The target was a flavin reductase from Micromonospora, possibly a single domain of it. The site was a largely helical surface, and the binder was an antibody Fv with a heavy chain (HC) and a light chain (LC).

Target sequence: MTGGAERSGRRSDEHAPVTPGWSCGSCGEDWPCATRRSRLLEEYGDRATLSIYLGSCLAAATQDLHGSSVTSLQDRFIGWLPRGPRSS

Starting design: VH: QLQLQESGPGLVKPSETLTLTCTVSGGSITSSGDLWVWIRQPPGKGLEWIGHIFGSGVTNYNPSLKSRVTVSVDTSKNQFSLKLNSVAATDTALYYCARIDPKGKIKGFDIWGQGTLVTVSS VL: QSALTQPASVSGSPGQSITISCTGTSSDFGAFDVVSWYQQHPGKAPELMIYKVSKRPSGVSDRFSGSKSGNTASLTISGLQAEDEADYYCSSVSINTAFVFGGGTKLTVL

Computed backbone of the complex, before any changes:
Amino acid sequence: MTGGAERSGRRSDEHAPVTPGWSCGSCGEDWPCATRRSRLLEEYGDRATLSIYLGSCLAAATQDLHGSSVTSLQDRFIGWLPRGPRSS
Amino acid sequence: QLQLQESGPGLVKPSETLTLTCTVSGGSITSSGDLWVWIRQPPGKGLEWIGHIFGSGVTNYNPSLKSRVTVSVDTSKNQFSLKLNSVAATDTALYYCARIDPKGKIKGFDIWGQGTLVTVSS
Amino acid sequence: QSALTQPASVSGSPGQSITISCTGTSSDFGAFDVVSWYQQHPGKAPELMIYKVSKRPSGVSDRFSGSKSGNTASLTISGLQAEDEADYYCSSVSINTAFVFGGGTKLTVL
């Protein structure tokens, strides 16, 4: 489990989640942080592909984050995605 | 070419622990973005997701099995494993390991092992 | 709902088209447009036939097509052949579970 800046004397710019708390390992914000969201949109060329990844993360986070409502976690992990049908 | 092969016992006694291993060949288990998955199929019935592990080590499990199941990775052997505690007759099934690559072009369970039958019997 | 609903069986004659439905709730499909379809012959592992609702992996015949409208996905097999006789499963990613399968449909070619 890794976390924000200055832990272990090394800083990662990966903005990866630190489980089971689901904070960003680079900036300490709730994952996915703003930086990670931008990179995910660039990295995944279509929203269906990205939704598979984030849906799996949401399922895992729901198991880890006992005090959060399903609606709150859905908004956090999925709700920020642009909506619209994708043909490809 | 990536291939998956299940191994483990074919017969387990009730209340004991089932341990299965999936060996990954032709690719690395730590490949970015891959999900390594356990799925089972009771005789004559449909498919049931058991759980999975990301290459990074993050896991998730079917809520109906979560109290009894662990999925883990051994990167040195390029394997991932299923441990199911306190088995009962209802755990008799064909057990598959499978892969999803959510970042690649194929977005389903695109690679499956051949399956291994596990019978829970006295 | 813990499983997607499929008809238990469908049948068709060689050369005809058939369609298998897969119905879930909005939380079973949600915004994830990630429905996949699997063919399973007796004694064999499932094989991916359709992903992302309508796309075919390399090597899958264009006789297989997929679509989705609202909370119902469909697999259509045209030019039905004897080797198409198998069990067919749909799958999606659900908020309530990470992955969910349909109950399966046995296709008989008459």
């Amino acid at each position: 489990m890794t976390g924000g800046a200055e832990r272990s004397g090394r800083r990662s710019d990966e903005h990866a989640p630190v489980t089971p708390g689901w904070s960003c390992g680079s900036c300490g914000e709730d994952w996915p942080c703003a930086t990670r969201r931008s990179r995910l949109l660039e990295e995944y060329g279509d929203r269906a592909t990205l939704s598979i990844y984030l849906g799996s993360c949401l399922a895992a986070a729901t198991q880890d984050l006992h005090g959060s409502s399903v609606t709150s976690l859905q908004d956090r992990f999925i709700g920020w995605l642009p909506r619209g049908p994708r043909s490809s | 070419q990536l291939q998956l092969q299940e191994s483990g016992p074919g017969l387990v006694k009730p209340s004991e622990t089932l341990t299965l291993t999936c060996t990954v060949s032709g690719g690395s288990i730590t490949s970015s973005g891959d999900l390594w998955v356990w799925i089972r199929q009771p005789p004559g019935k449909g498919l049931e997701w058991i759980g999975h592990i990301f290459g990074s080590g993050v896991t998730n499990y079917n809520p109906s099995l979560k109290s009894r199941v662990t999925v883990s990775v051994d990167t040195s052997k390029n394997q991932f494993s299923l441990k199911l505690n306190s088995v009962a007759a209802t755990d008799t099934a064909l057990y598959y390991c499978a892969r999803i690559d959510p970042k690649g072009k194929i977005k389903g369970f695109d690679i499956w092992g051949q399956g291994t039958l596990v019978t829970v019997s006295s | 709902q813990s499983a997607l609903t499929q008809p238990a069986s469908v049948s068709g004659s060689p050369g005809q088209s058939i369609t298998i439905s897969c119905t879930g709730t909005s939380s079973d499909f949600g915004a994830f447009d990630v429905v996949s379809w699997y063919q399973q012959h007796p004694g064999k592992a499932p094989e991916l036939m359709i992903y992302k609702v309508s796309k075919r992996p390399s090597g899958v015949s264009d006789r297989f097509s997929g679509s989705k409208s609202g909370n119902t996905a469909s697999l259509t097999i045209s030019g039905l052949q004897a080797e198409d006789e198998a069990d067919y499963y749909c799958s999606s990613v659900s908020i309530n579970t990470a992955f969910v399968f349909g109950g399966g449909t046995k296709l008989t070619v008459l």

All structures and binding effects were computed, and would need confirming by experiment. Numbering runs sequentially along each chain, and residues without an HC or LC label belong to the target. Each variant was compared with its parent, the best design up to that point.

## Variant 1

HC Gly104→Ser/LC Phe32→Tyr/LC Ser94→Asn altered a phenylalanine resting on Ser51 and two residues with no stable target contact. Introduced into the binder, these replacements left predicted affinity about the same. The binder shifted, but LC Tyr32 still lay on Ser51 and the other two remained unengaged, suggesting that the added polar groups found no useful partner.

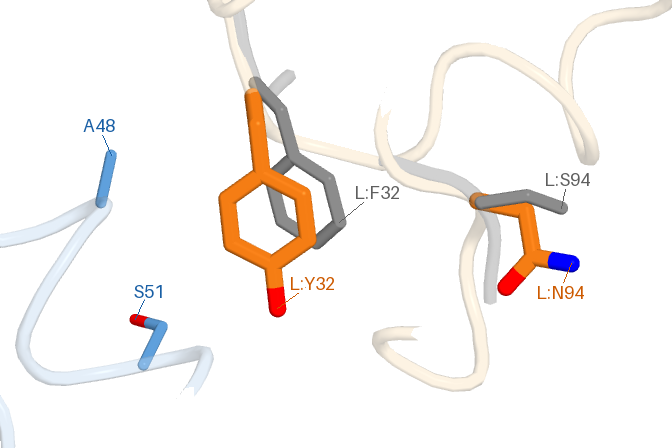
LC Phe32→Tyr/LC Ser94→Asn, with old side chains gray, new ones orange and target Ala48 and Ser51 blue, and the parent overlaid on the new pose. Dashes in these pictures mark polar contacts in a single prediction; the text counts only contacts that most of the models share.

## Variant 2

In HC Val58→Leu/HC Pro102→Leu/LC Ile95→Gln, only the proline had reached the target, grazing Tyr44 and Thr49. Binding was expected to increase greatly, and this variant became the parent.

In a shifted pose, HC Leu102 packed against Thr49 and Ile52, and HC Leu58 against Trp22. LC Gln95 lay on target Leu58 and Gln74 and hydrogen-bonded to Thr62 and Gln74. New hydrogen bonds also joined HC Asn60 to the Ser56 backbone and HC Lys107 to Thr49. The leucines probably reached nonpolar surface that shorter side chains could not, although no replacement could be credited alone.

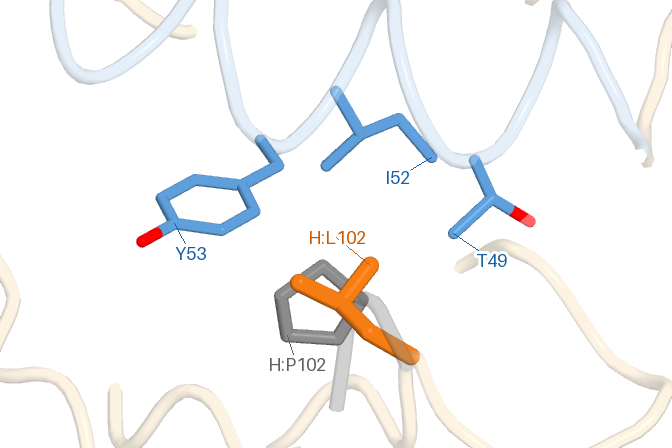
HC Pro102→Leu with target Thr49, Ile52 and Tyr53.

## Variant 3

HC Phe54→Leu/LC Gln95→Val replaced the ring lying on Tyr53 and Ser56 and the amide bonded to Thr62 and Gln74. The resulting binder was predicted to grip less firmly than the parent. HC Leu54 kept only Tyr53, while LC Val95 retained the packing without the hydrogen bonds. Reduced coverage by either smaller side chain could have been responsible.

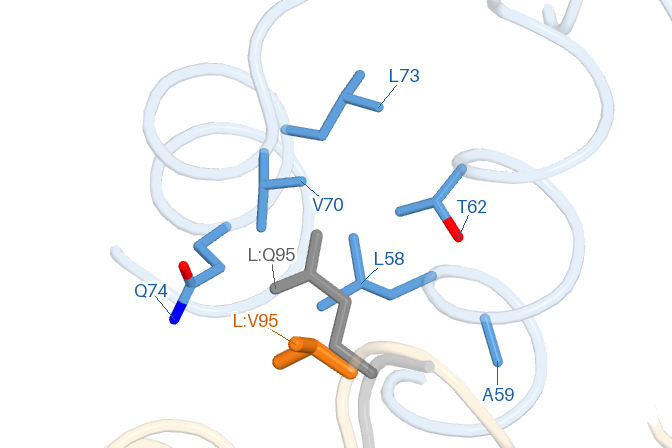
LC Gln95→Val with target Leu58, Thr62 and Gln74.

## Variant 4

HC His52→Thr/HC Phe54→Tyr/HC Tyr61→Asn changed a histidine hydrogen-bonded to Ser56, the ring on Tyr53 and Ser56, and a residue whose backbone bonded to Gln63. The variant was dropped, with worse predicted binding. HC Thr52 lost Ser56, and HC Tyr54 traded Tyr53 packing for bonds to the Ser56 and Cys57 backbone. HC Asn61 kept its bond to Gln63, but HC Lys66 lost one. The new polar contacts apparently did not repay these losses.

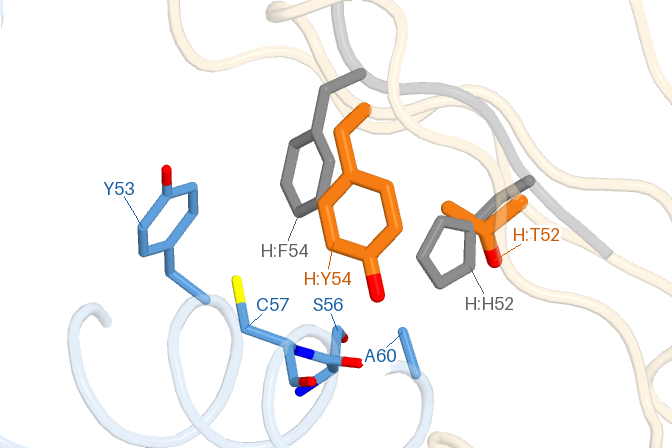
HC His52→Thr/HC Phe54→Tyr with target Tyr53, Ser56 and Cys57.

## Variant 5

HC Phe54→Leu/HC Leu102→Asn exchanged the ring on Tyr53 and Ser56 and the leucine on Thr49 and Ile52. The modelled interaction lost much of the parent's strength. The binder could not be placed reliably, so no new contacts could be assigned. A short, polar amide would plausibly be a poor substitute for leucine beside nonpolar Ile52.

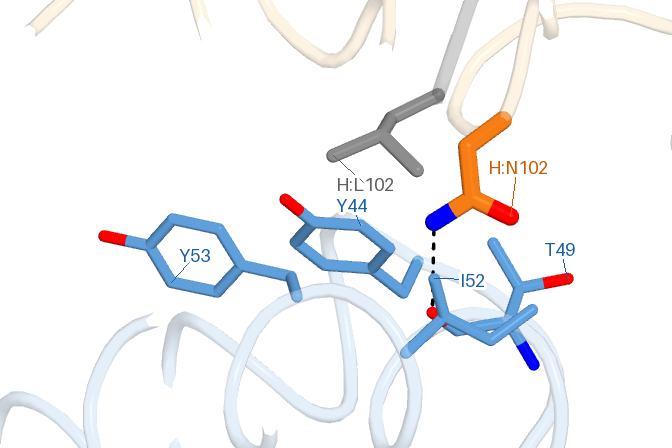
HC Leu102→Asn with target Tyr44, Thr49, Ile52 and Tyr53.

## Variant 6

HC Leu102→Tyr/LC Gln95→Met replaced the leucine covering Thr49 and Ile52 and the glutamine bonded to Thr62 and Gln74. Together they compromised predicted affinity. HC Tyr102 met Tyr44 and Ile52 but left Thr49, and LC Met95 only brushed target Leu58 and Gln74. A poorer fit at either position may have outweighed a new salt bridge between HC Lys107 and Asp46.

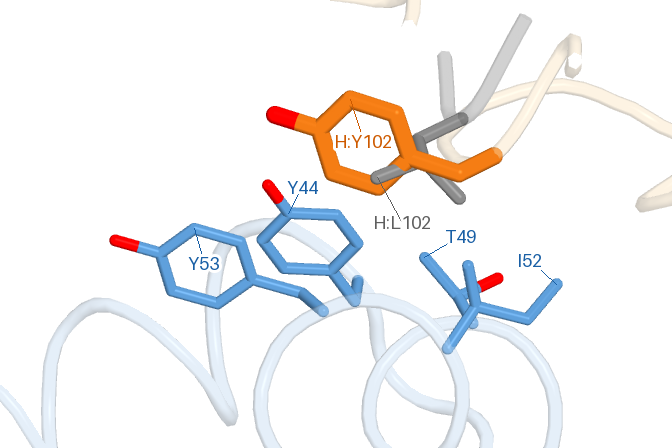
HC Leu102→Tyr with target Tyr44, Thr49 and Ile52.

## Variant 7

HC Leu102→Gln/LC Ala31→Met changed the same leucine and an alanine whose backbone bonded to Arg47. Binding was expected to fall sharply relative to the parent. HC Gln102 lay on Tyr53 instead of Thr49 and Ile52, and HC Lys107 lost its bond to Thr49. LC Met31 reached Gln74 and Ile78, which seemingly could not offset the disruption around Thr49.

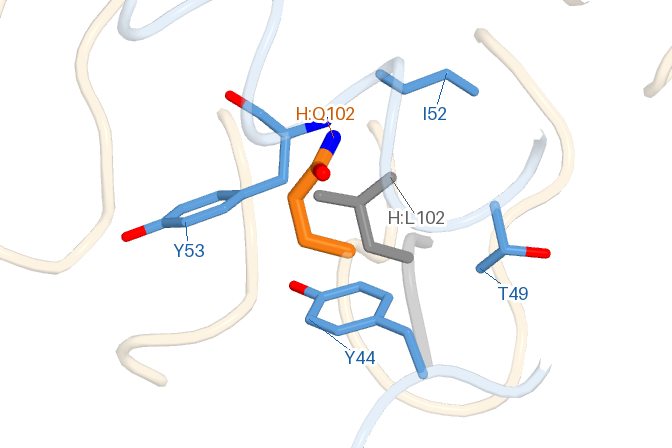
HC Leu102→Gln with target Thr49, Ile52 and Tyr53.

## Variant 8

HC Leu58→Tyr/HC Asn60→Leu/LC Gln95→Asn replaced the leucine on Trp22, an asparagine that touched Ala60 and bonded to the Ser56 backbone, and the glutamine bonded to Thr62 and Gln74. This yielded a far weaker predicted grip. HC Tyr58 moved to Thr19, HC Leu60 rested on Ser56 and Ala60, and LC Asn95 kept only target Leu58. Displaced packing and lost hydrogen bonds may both have contributed.

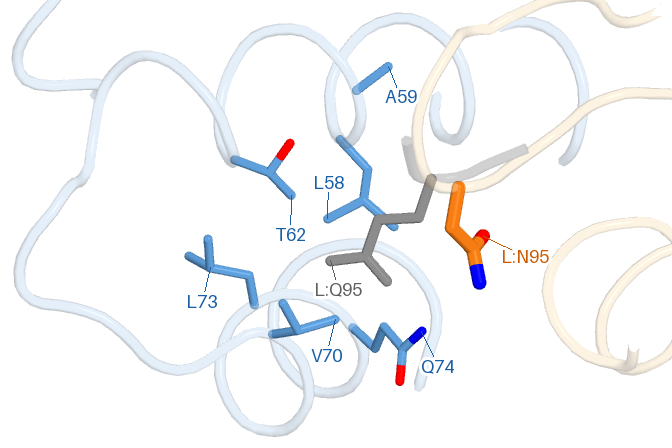
LC Gln95→Asn with target Leu58, Thr62 and Gln74.

## Variant 9

HC Tyr61→Phe/HC Lys103→Val altered the residue bonded through its backbone to Gln63 and a lysine that lay along Glu43 and Tyr44, forming a salt bridge with Glu43. The prediction was no real gain or loss, and the parent was kept. HC Phe61 only grazed Gln63, and HC Val103 disengaged. The salt bridge thus seemed dispensable, as often happens when water competes for both charges.

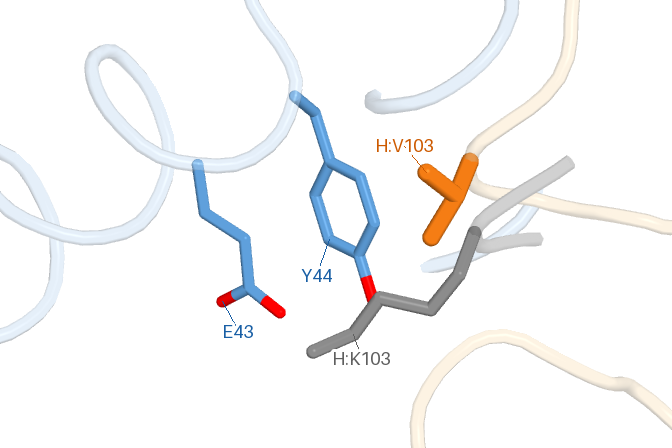
HC Lys103→Val with target Glu43 and Tyr44.

## Variant 10

HC His52→Ser/LC Ala31→Gln changed the residues hydrogen-bonded to Ser56 and Arg47, respectively. The computed interaction kept roughly the strength of the parent, which was retained. HC Ser52 made no lasting contact, while LC Gln31 bonded to Gln74 and packed against Ile78. Either the histidine's bond mattered little or the new contacts compensated for it.

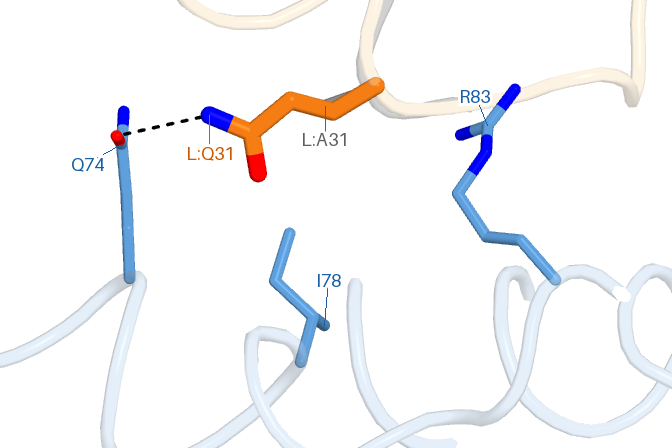
LC Ala31→Gln with target Gln74, Ile78 and Arg83.

## Variant 11

LC Val34→Ser/LC Gln95→Ile replaced a valine on Ala48 and returned the glutamine bonded to Thr62 and Gln74 to its starting identity. The pair greatly improved predicted affinity and was carried forward.

LC Ser34 only skimmed Ala48, and LC Ile95 lay on Ile78. The binder shifted, seating HC Leu58 against Tyr53, Ser56 and Cys57, while HC Phe54 left Ser56 and HC Asn60 lost its bond there. The gain may have come from this reseating more than from either side chain's own contacts. The glutamine's hydrogen bonds were evidently not required in the new pose.

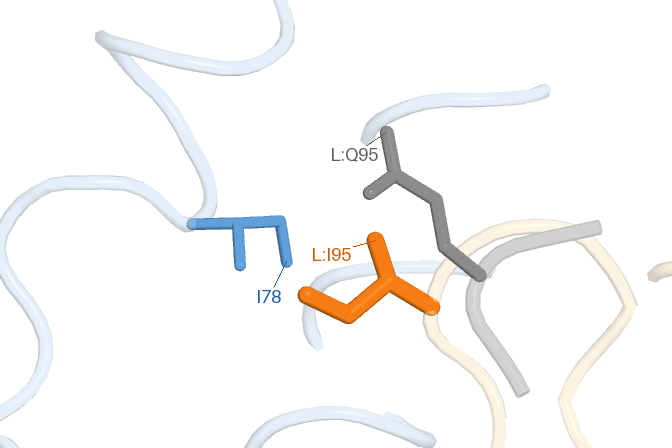
LC Gln95→Ile with target Ile78, the parent overlaid on the new pose.

## Variant 12

HC Thr30→Ser/HC Leu102→Ala/LC Ala31→Gly trimmed an unengaged threonine, the leucine now spanning Tyr44, Thr49 and Ile52, and an alanine grazing Arg47 and Gly84. Binding was expected to decrease. HC Ala102 kept Tyr44 and its backbone bond to Thr49 but no longer packed against Thr49 or Ile52, a likely cost. The other new residues made little or no contact, and LC Lys52 lost a salt bridge to Asp46.

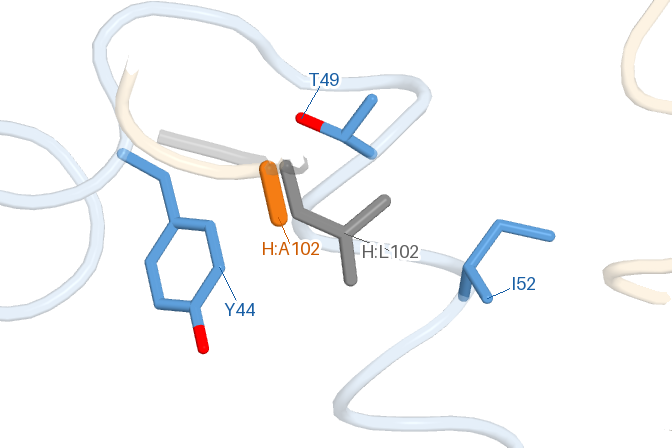
HC Leu102→Ala with target Tyr44, Thr49 and Ile52.

## Variant 13

HC Leu102→Ala/LC Ser34→Ala paired the same truncation with a change to the serine skimming Ala48. The binder was predicted to hold the target less firmly than the parent. LC Ala34 remained marginal, and HC Ala102 again gave up packing against Thr49 and Ile52. A repeated loss with different accompanying replacements pointed to the missing leucine side chain.

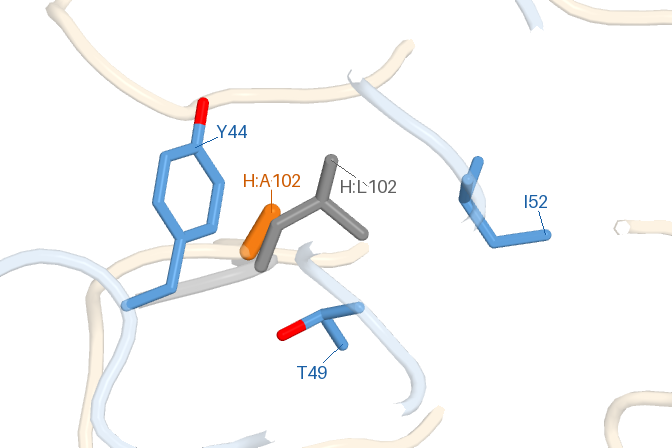
HC Leu102→Ala beside target Tyr44, Thr49 and Ile52.

## Variant 14

HC Phe54→Tyr/HC Ile100→Phe enlarged the side chain on Tyr53 and an isoleucine with no stable target contact. Predicted binding was far worse, and the variant was dropped. HC Tyr54 stayed on Tyr53 and HC Phe100 reached Thr49, but HC Lys107 lost its bond to the Tyr44 backbone and its contact with Asp46. The new ring may have disturbed the third HC binding loop, though the tyrosine hydroxyl could also have been costly.

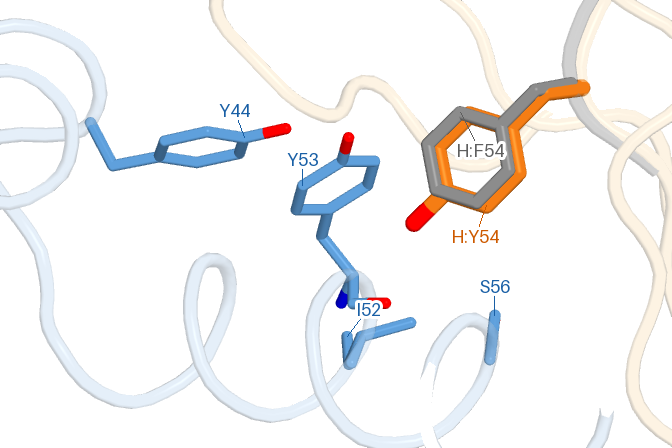
HC Phe54→Tyr with target Ile52, Tyr53 and Ser56.

## Variant 15

HC Phe54→Met/LC Ser34→Phe/LC Phe99→Pro changed residues that lay on Tyr53, brushed Ala48 and lay on Ile52, respectively. The modelled interaction was about as strong as before, so the parent stood. HC Met54 preserved Tyr53 packing, suggesting that a flexible nonpolar chain could stand in for the ring. LC Pro99 left Ile52, but HC Leu35 met it and LC Phe34 covered Ala48 and Thr49, perhaps balancing the loss.

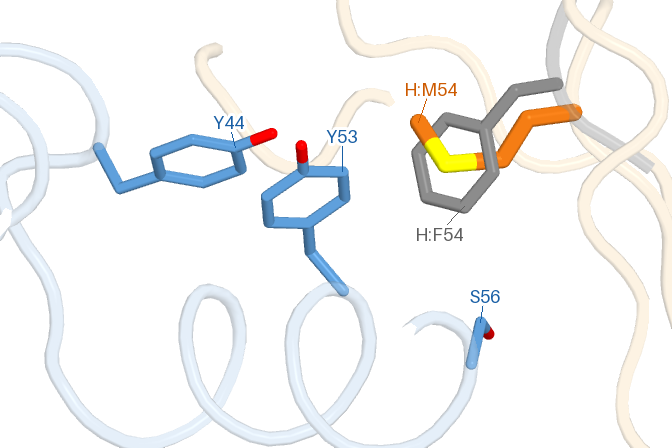
HC Phe54→Met with target Tyr44, Tyr53 and Ser56.

## Variant 16

HC Leu102→Thr/HC Lys103→Arg/HC Lys107→Thr replaced the leucine on Tyr44, Thr49 and Ile52, the lysine paired with Glu43, and the lysine that touched Asp46 and bonded to Tyr44 and Thr49. Predicted affinity was severely compromised. HC Arg103 preserved the salt bridge, but both threonines contacted only Thr49. They were probably too short to span the surrounding surface.

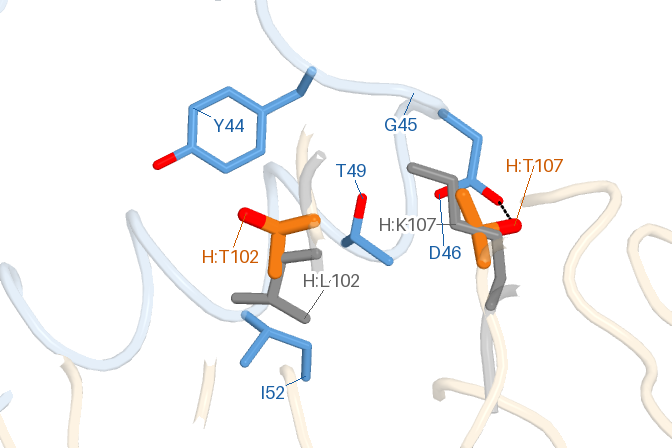
HC Leu102→Thr/HC Lys107→Thr with target Tyr44, Asp46, Thr49 and Ile52.

## Variant 17

LC Phe32→Ser/LC Ala98→Tyr exchanged a ring lying on Arg47, Ala48 and Ser51 and an alanine grazing Ile52. Binding was expected to increase, and this variant became the parent. LC Ser32 scarcely reached Ala48, and LC Tyr98 had no stable target contact. The contacts did not explain the improvement.

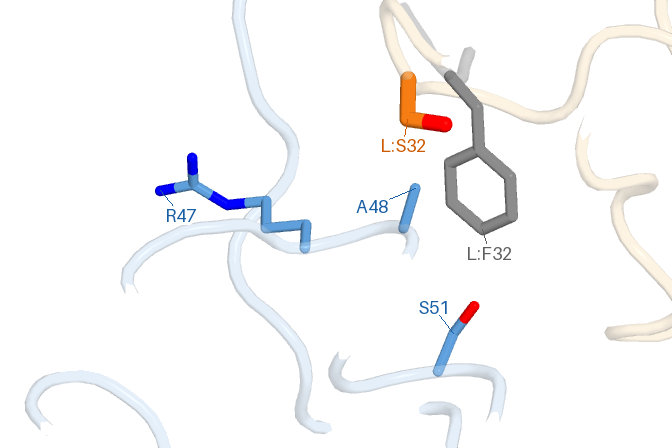
LC Phe32→Ser with target Arg47, Ala48 and Ser51.

## Variant 18

HC Thr59→His/HC Leu102→His replaced a threonine brushing Ser56 and Ala59 and the leucine on Tyr44, Thr49 and Ile52. The result was a looser predicted grip than the parent's. In a shifted pose, HC His59 remained peripheral, while HC His102 bonded to Tyr44 and kept Thr49 but lost Ile52. HC Lys107 lost its hydrogen bonds, and LC Asp33 approached the like-charged Asp46. Any of these losses, or the repulsion, could have contributed.

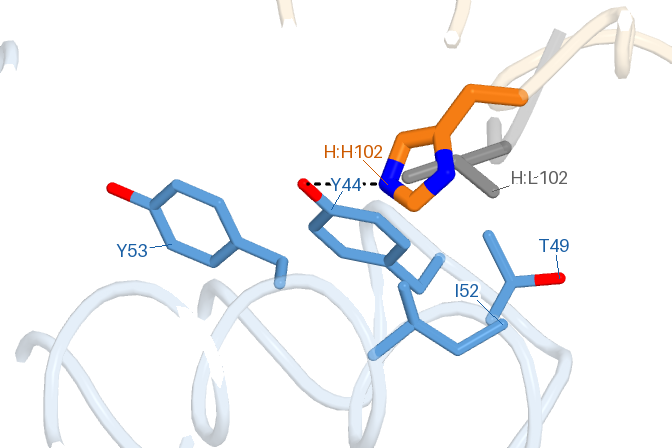
HC Leu102→His with target Tyr44, Thr49 and Ile52.

## Final design and target preferences

Variant 17 was the best overall, with far better predicted binding than the start and a confidently modelled interface. It carried HC Val58→Leu/HC Pro102→Leu/LC Phe32→Ser/LC Val34→Ser/LC Ala98→Tyr.

Final design: VH: QLQLQESGPGLVKPSETLTLTCTVSGGSITSSGDLWVWIRQPPGKGLEWIGHIFGSGLTNYNPSLKSRVTVSVDTSKNQFSLKLNSVAATDTALYYCARIDLKGKIKGFDIWGQGTLVTVSS VL: QSALTQPASVSGSPGQSITISCTGTSSDFGASDSVSWYQQHPGKAPELMIYKVSKRPSGVSDRFSGSKSGNTASLTISGLQAEDEADYYCSSVSINTYFVFGGGTKLTVL

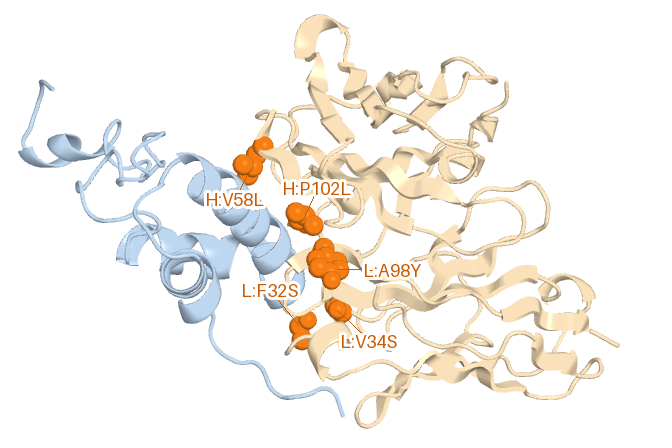
The final complex, with the target pale blue, the binder pale orange and side chains that differ from the start as orange spheres.

The predictions favored nonpolar coverage of the helix from Thr49 to Cys57. The most consistent preference was for leucine at HC 102, spanning Tyr44, Thr49 and Ile52. Every variant that put a smaller, polar or aromatic residue in its place fared worse, although none changed it alone. HC Leu58 covered Tyr53, Ser56 and Cys57. At HC 54, phenylalanine suited Tyr53 and methionine appeared tolerable, whereas leucine and tyrosine occurred only in variants predicted to bind more weakly.

Beside this patch, the models favored a long, positively charged side chain at HC 107, bonding to Thr49 and the Tyr44 backbone, with LC Lys52 paired to Asp46. The HC Lys103 salt bridge and HC His52 hydrogen bond seemed less important. LC Val93, LC Thr97 and LC Phe99 completed the packing over Ala48, Ser51, Ile52 and Gly55. The best combination had serines at LC 32 and LC 34 and isoleucine at LC 95, though their separate effects were unresolved. The predictions argued against uncovering Ile52, displacing HC Lys107 and, more tentatively, adding bulk at HC 100 or bringing negative charge near Asp46.